# Substitutions in an antibody Fv modelled against a DUF3489 protein

The starting design was an antibody Fv set against a mostly helical patch of a DUF3489 domain-containing protein from Alphaproteobacteria. All structures and effects below came from computational prediction of the interface, not from measurement.

Target: MTKAKQQTATPVSEKGPSKLDRLIALLRQPDGATMPVMMEATQWQAHSVRGALAGSLRKKGHAVQSAAKDGVRTWRIVEAAQ

Starting design: VH: EVQLQESGAELMKPGASVKISCKATGYTITKHAMEWIKQRPGHSLEWIGEIQLEFGLIYYNEKVKGKVTFTADASSNTAYMQLSSLTSEDSAVYYCARINNGLDYWGQGTTLTVSS VL: DIELTQSPATLSVTPGDSVSLSCRASQSVQNLLHWYQQKSHESPRLLIKYAKKLVSGIPSRFSGSGSGTDFTLSINSVETEDFGVYFCQQDLDLPLTFGGGTKLDIK

Predicted starting complex, target first:
């Protein structure tokens, strides 16, 4: 889905994707995301991204794993069974 | 001006417990993650763990499993690290540090000596 | 755990010399590497963040370079207050880890 889903006319609460929503979108991509990419998308420093990966996403029912690929660590959501 | 003031040096017996305090001034500890770091004489710095009070998150280095407990008191703006079951390997200088795009402010260090 | 290897372990120089200190990571940390200085009986001090960004208040004779696995801290024209131990530290993944340090000694 490439366009924002908030296109329904919502007067006062019209908002773009939250920083957490942006993070989830990155982590659902097949190759996941690196730390600098996640930091850029959220404007968070590394410890805050790690906090969201371990806390906020877990609270929303997402499982996040990391793996090194060609020596570069990426993170991705792995529990997309619905 | 940001400052982190740690509690004073400790001389302890093996098997005891000790609680090191880190009082922050110039910022609110609930707004920034805080790290704890160990430095034994002649050794490098070793990360003990991190507390993120705003999100209720605590991370411990696996190497200190069961040894270390982090707590904090928001009303006094003070973080604490408790070390239990002390051994001579726990003798070191212990730092608290704020992480904000690197470890930008450090406490003065607390020297812990564990001797029989 | 991401291991950081610093070399040399000790570097003896005369004030006015220029030096380079190496830090090598066991896997890419991209640009999430920071440098610290620790003088005798003092706490570490942050010098450079994100491999290359000089911290406000740190003299411009300090600079950092590199990305991925190979990083360098350079000191142009070492001054007497620069002697001490320098540590690199990665901020990519937990546990956070430090290099073994490079001691900068007076010759």
């Amino acid at each position: 889905m490439t366009k924002a889903k908030q296109q329904t006319a919502t007067p006062v609460s019209e908002k773009g994707p939250s920083k957490l929503d942006r993070l989830i979108a990155l982590l659902r991509q097949p190759d996941g995301a690196t730390m600098p990419v996640m930091m850029e998308a959220t404007q968070w420093q590394a410890h805050s991204v790690r906090g969201a990966l371990a806390g906020s996403l877990r609270k929303k029912g997402h499982a996040v794993q990391s793996a090194a690929k060609d020596g570069v660590r990426t993170w991705r959501i792995v529990e997309a069974a619905q | 001006e940001v400052q982190l003031q740690e509690s004073g040096a400790e001389l302890m017996k093996p098997g005891a417990s000790v609680k090191i305090s880190c009082k922050a001034t110039g910022y609110t500890i609930t707004k920034h993650a805080m790290e704890w770091i160990k430095q034994r004489p002649g050794h490098s710095l070793e990360w003990i763990g991190e507390i993120q009070l705003e999100f209720g998150l605590i991370y411990y280095n696996e190497k200190v499993k069961g040894k270390v407990t982090f707590t904090a008191d928001a009303s006094s703006n003070t973080a604490y690290m408790q070390l239990s079951s002390l051994t001579s390997e726990d003798s070191a200088v212990y730092y608290c540090a704020r992480i904000n795009n690197g470890l930008d402010y450090w406490g003065q260090g607390t020297t812990l000596t564990v001797s029989s | 755990d991401i291991e950081l290897t610093q070399s040399p372990a000790t570097l003896s120089v005369t004030p006015g010399d220029s030096v380079s200190l190496s830090c090598r990571a066991s896997q890419s940390v991209q640009n999430l590497l920071h440098w610290y200085q620790q003088k005798s009986h003092e706490s570490p001090r942050l010098l450079i963040k994100y491999a290359k960004k000089l911290v406000s208040g740190i003299p411009s004779r300090f600079s950092g370079s590199g990305s991925g696995t190979d990083f360098t801290l350079s000191i142009n024209s070492v001054e007497t207050e620069d002697f001490g131990v320098y540590f690199c530290q990665q901020d990519l993944d937990l546990p956070l880890t430090f290099g073994g340090g490079t001691k900068l000694d007076i010759k």

Numbering is sequential along each chain. Binder residues are marked heavy or light.

The heavy chain surrounded target Gln45 and His47. Light CDR-L1 lay over target Pro36, Met39 and Gly71, while light Asp91 and Asp93 formed salt bridges with target Arg50 and Arg73, respectively. Each mutant was compared with the incumbent, the best design up to that point.

## Light p.Leu92Ile

The mutant bearing light p.Leu92Ile was predicted to engage the target about as tightly as the incumbent. Leucine had touched target Met35 and made a backbone hydrogen bond to target Arg50, whereas isoleucine rested on target Pro36. A new salt bridge from heavy Glu50 to target Arg50 may have offset the losses. The incumbent stayed.

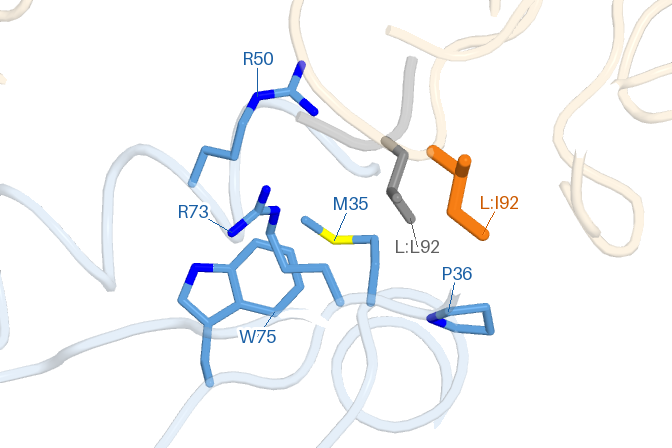
Light p.Leu92Ile, old side chain gray and new orange, with target Met35, Pro36 and Arg50 in blue. Here and below, any dashes link polar atoms that lie close in one sampled model; the text follows the consensus of the predictions, so the two can differ.

## Light p.Gln30Tyr

With light p.Gln30Tyr, the binder appeared to bind more tightly in the model. Glutamine had packed against target Pro36, and tyrosine covered target Thr34 as well. Aromatic rings stack well on proline, which probably helped. This mutant became the incumbent.

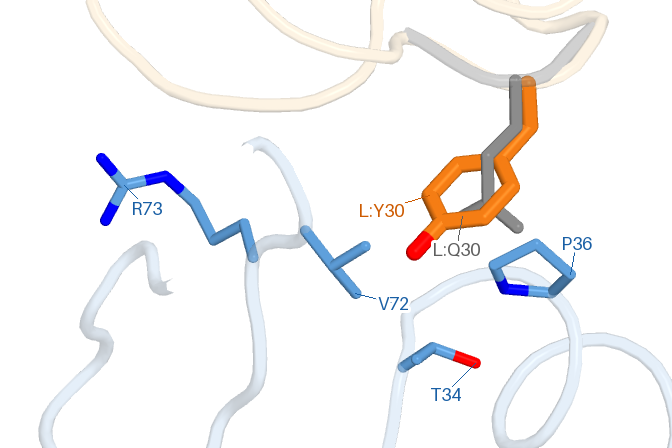
Light p.Gln30Tyr near target Thr34 and Pro36, with the old binder superposed on the new pose.

## Light p.Asp91Glu

The model suggested that light p.Asp91Glu raised affinity. Glutamate kept the charge, added a methylene and lay against target Ala46, but lost aspartate's salt bridge and backbone hydrogen bond to target Arg50. These contacts did not readily explain the gain. The substitution was carried forward.

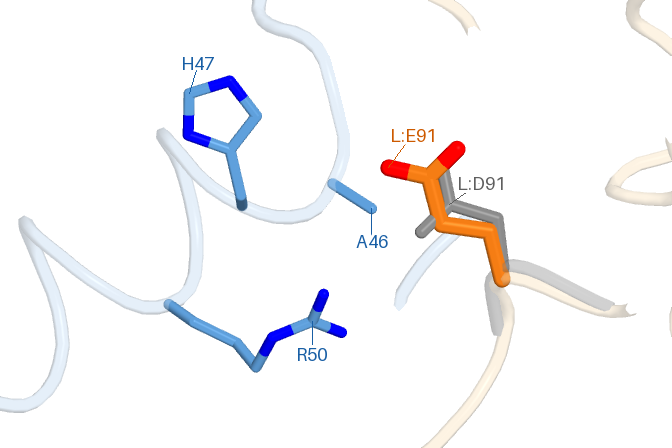
Light p.Asp91Glu near target Ala46 and Arg50, with the old binder superposed on the new pose.

## Heavy p.Leu57Asp

Computationally, the mutant carrying heavy p.Leu57Asp bound less well than the incumbent. Leucine had covered target Gly51 and Ala54. Aspartate found no stable partner, heavy Phe55 left target Gly51, and the pose shifted. A short, charged side chain probably suited this nonpolar helix face poorly. The mutant was dropped.

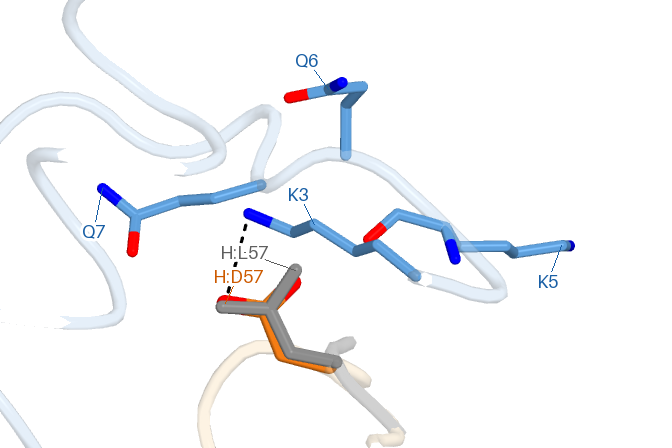
Heavy p.Leu57Asp with target Lys3, Lys5, Gln6 and Gln7, the old binder superposed on the new pose.

## Heavy p.Ile99Met; light p.Ser28Gln, p.Leu92Glu

This mutant was predicted to engage the target more tightly. Heavy Met99 kept isoleucine's contacts with target His47, and light Gln28 made a backbone-to-backbone hydrogen bond with target Gly71. Light Glu92 traded packing on target Met35 for a backbone hydrogen bond to target Arg50. Credit could not be divided here, and all three substitutions entered the incumbent.

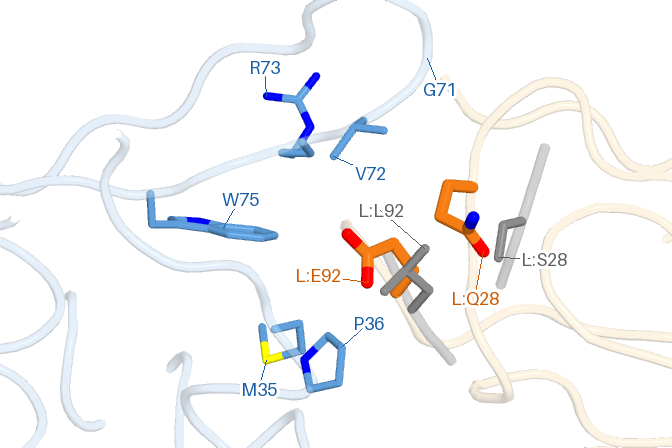
Light p.Leu92Glu and p.Ser28Gln near target Met35, Gly71 and Arg73.

## Heavy p.Leu57Ser; light p.Leu32Asp, p.Leu94Gln

With these substitutions, predicted binding was far weaker. The leucines had supplied nonpolar contact: heavy 57 with target Gly51 and Ala54, light 32 with target Met35 and Met39, and light 94 with target Arg50. The mutant could not be placed reliably, so losing this hydrophobic surface was only a plausible cause. The incumbent remained.

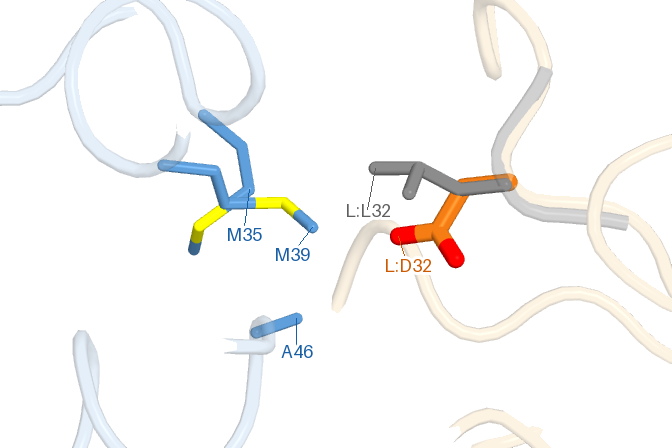
Light p.Leu32Asp, superposed on the earlier pose, near target Met35, Met39 and Ala46.

## Light p.Gln28Ser, p.Tyr30Gln, p.Glu92Leu

The model suggested that these three reversions lowered affinity. Light Ser28 lost the hydrogen bond to target Gly71, light Gln30 no longer reached target Thr34, and light Leu92 exchanged its bond to target Arg50 for contact with target Pro36. The result agreed with the earlier gains without isolating any. None was kept.

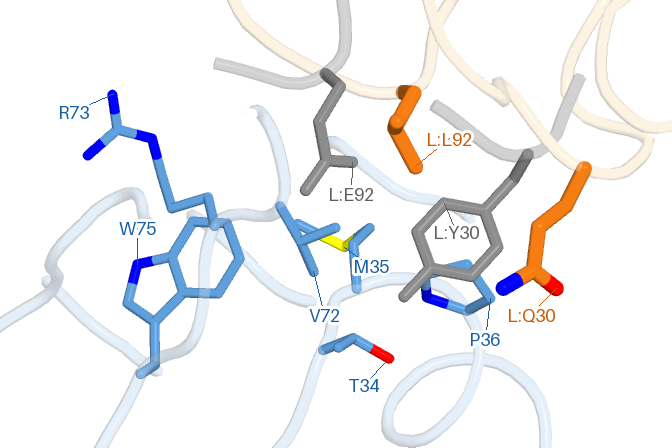
Light p.Glu92Leu and p.Tyr30Gln near target Thr34, Met35 and Pro36.

## Heavy p.Tyr59Leu; light p.Leu32Phe, p.Glu91Pro, p.Leu94Ile

Computationally, this mutant bound far less favorably. Heavy Leu59 lost tyrosine's marginal contacts, light Phe32 added target Pro36 to the two methionines, and light Ile94 stayed on target Arg50. Light Pro91 left target Ala46 and removed a charge near that arginine. Proline may also have strained the loop, but the contacts hardly explained so large a drop. The incumbent stayed.

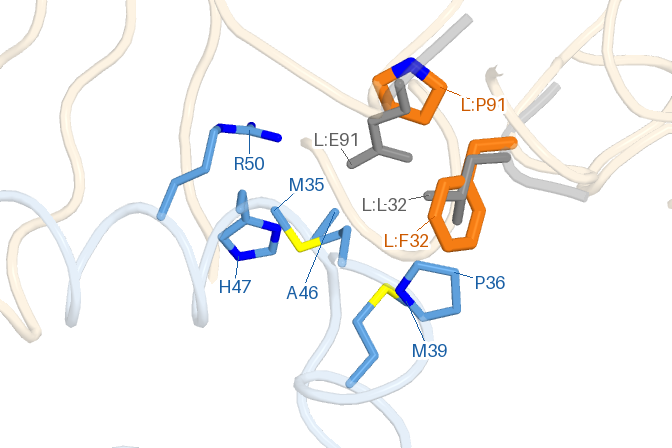
Light p.Leu32Phe and p.Glu91Pro near target Met35, Met39, Ala46 and Arg50.

## Heavy p.Gly56Asn

The mutant bearing heavy p.Gly56Asn was expected to bind about as tightly as the incumbent. Neither residue made lasting contact with the target, which probably explained the tolerance. Glycine was retained.

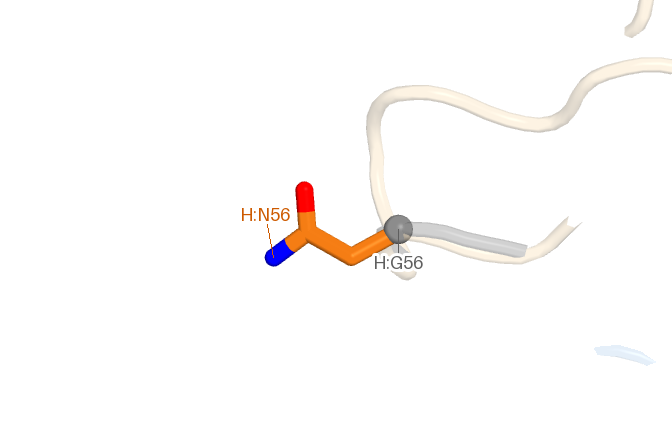
Heavy p.Gly56Asn, with no target residue close enough to draw.

## Heavy p.Ala33Asp; light p.Gln28Glu, p.Tyr30Trp, p.Tyr50Trp

With these substitutions, modelled binding appeared far weaker. Heavy Asp33 added a hydrogen bond to target His47, but heavy Gln52 lost hold of that residue and the pose moved. Light Glu28 kept the bond to target Gly71, light Trp30 extended to target Val72, and light Trp50 lost tyrosine's faint contacts. Disturbance around the histidine may have outweighed the additions, though no substitution was isolated. All were discarded.

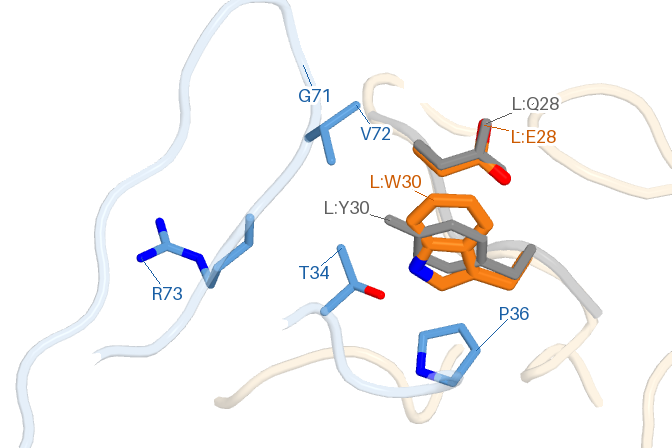
Light p.Tyr30Trp and p.Gln28Glu near target Thr34, Pro36, Gly71 and Val72.

## Heavy p.Leu57Gln

The model suggested that heavy p.Leu57Gln left affinity about where it was. Glutamine kept contact with target Ala54 but not Gly51, while heavy Phe55 gained target Ser48 and Ala52. Unlike aspartate, a longer, neutral polar residue seemed able to lie along this helix. The incumbent was unchanged.

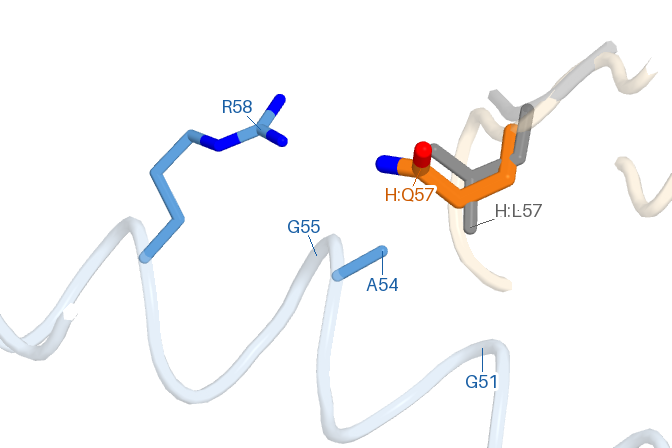
Heavy p.Leu57Gln near target Gly51, Ala54 and Gly55.

## Heavy p.Tyr59Val; light p.Tyr30Ile, p.Asp93Tyr

Computationally, this mutant bound comparably to the incumbent. Heavy Val59 lost only glancing contacts, and light Ile30 still covered target Thr34 and Pro36. Light Tyr93 gave up the salt bridge to target Arg73 but packed against it and target Trp75. That packing, or new heavy-chain bonds to target His47 and Arg50, may have compensated. Nothing was carried forward.

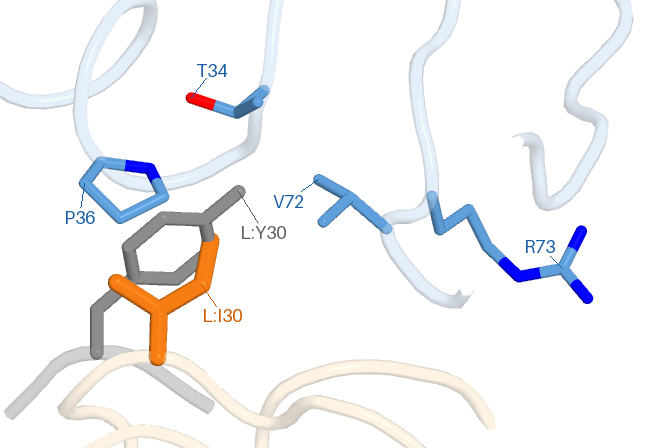
Light p.Tyr30Ile near target Thr34 and Pro36.

## Heavy p.Met99Ser, p.Asn101Asp; light p.Glu91Asp, p.Glu92Leu

This mutant was predicted to engage the target far less tightly. Heavy Ser99 and Asp101 kept their backbone hydrogen bonds but stopped packing against target His47 and Gln45, respectively. Light Asp91 swapped contact with target Ala46 for a salt bridge to target Arg50, and light Leu92 regained target Met35. Thinner CDR-H3 packing plausibly contributed, alongside the reversions. The incumbent stood.

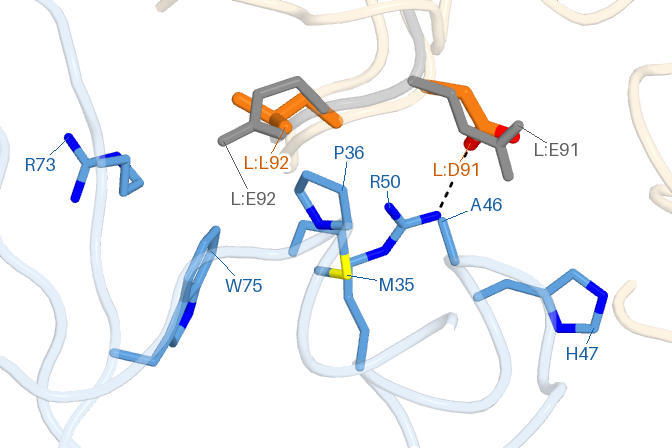
Light p.Glu92Leu and p.Glu91Asp near target Met35, Ala46 and Arg50.

## Heavy p.Gln52Asn, p.Leu57Gln, p.Ile58Leu, p.Tyr59Leu

With these substitutions, the binder appeared to bind more tightly in the model. Heavy Asn52 kept the hydrogen bond to the backbone of target His47, and heavy Gln57 moved from target Gly51 toward Gly55 while retaining Ala54. Heavy Leu58 and Leu59 made little or no contact. Nearby, heavy Glu35 and Glu50 gained salt bridges to target Arg50, and heavy Phe55 reached target Trp44. Since heavy p.Leu57Gln alone had been neutral, the gain presumably involved its companions. This mutant became the incumbent.

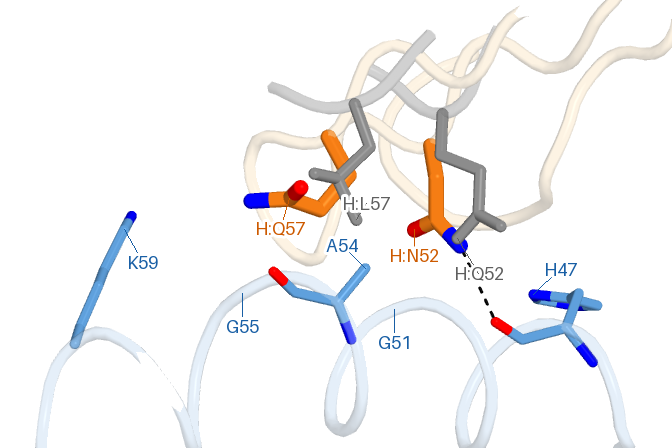
Heavy p.Leu57Gln and p.Gln52Asn near target His47, Ala54 and Gly55.

## Light p.Glu92Leu

The model suggested that light p.Glu92Leu lowered affinity. Both residues only grazed target Met35, Arg73 and Trp75, and glutamate also brushed target Pro36, so direct contacts explained little. Longer-range attraction to the target's arginines might have favored the acid. Glutamate was retained.

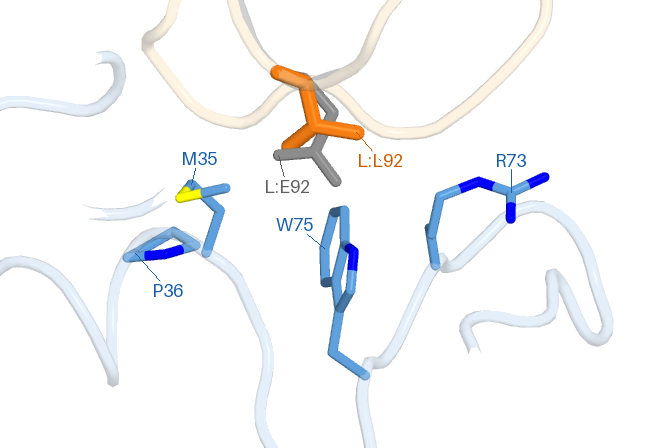
Light p.Glu92Leu near target Met35, Pro36, Arg73 and Trp75.

## The final design

The best design carried heavy p.Gln52Asn, p.Leu57Gln, p.Ile58Leu, p.Tyr59Leu and p.Ile99Met with light p.Ser28Gln, p.Gln30Tyr, p.Asp91Glu and p.Leu92Glu. It was predicted to bind far better than the start, through a confidently modelled interface.

Final design: VH: EVQLQESGAELMKPGASVKISCKATGYTITKHAMEWIKQRPGHSLEWIGEINLEFGQLLYNEKVKGKVTFTADASSNTAYMQLSSLTSEDSAVYYCARMNNGLDYWGQGTTLTVSS VL: DIELTQSPATLSVTPGDSVSLSCRASQQVYNLLHWYQQKSHESPRLLIKYAKKLVSGIPSRFSGSGSGTDFTLSINSVETEDFGVYFCQQEEDLPLTFGGGTKLDIK

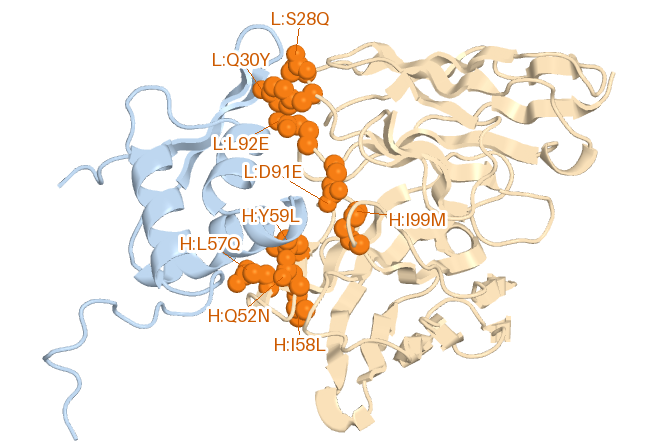
The final complex, target pale blue and binder pale orange, with side chains that differ from the start as orange spheres.

## What the target wanted

The predictions favored acids around the target's arginines. Heavy Glu35, heavy Glu50 and light Glu91 ended up paired with target Arg50, and light Asp93 with target Arg73, although one comparable mutant did without that last bridge. Glutamate outperformed aspartate at light 91 and leucine at light 92.

They also favored close packing: tyrosine, or possibly isoleucine, at light 30 over target Thr34 and Pro36, light Leu32 on the methionines, light Leu94 on target Arg50, and heavy Phe55 with leucine or glutamine at heavy 57 along the helix. Heavy Ala33, Asn52 and Met99 held target His47, heavy Asn100 and Asn101 held target Gln45, and the backbone of light Gln28 held target Gly71.

The clearest substitution to avoid was aspartate at heavy 57. Polar replacements for the contacting light leucines, proline at light 91, aspartate at heavy 33 and reduced CDR-H3 packing were also suspect, but only as parts of combinations with large predicted losses.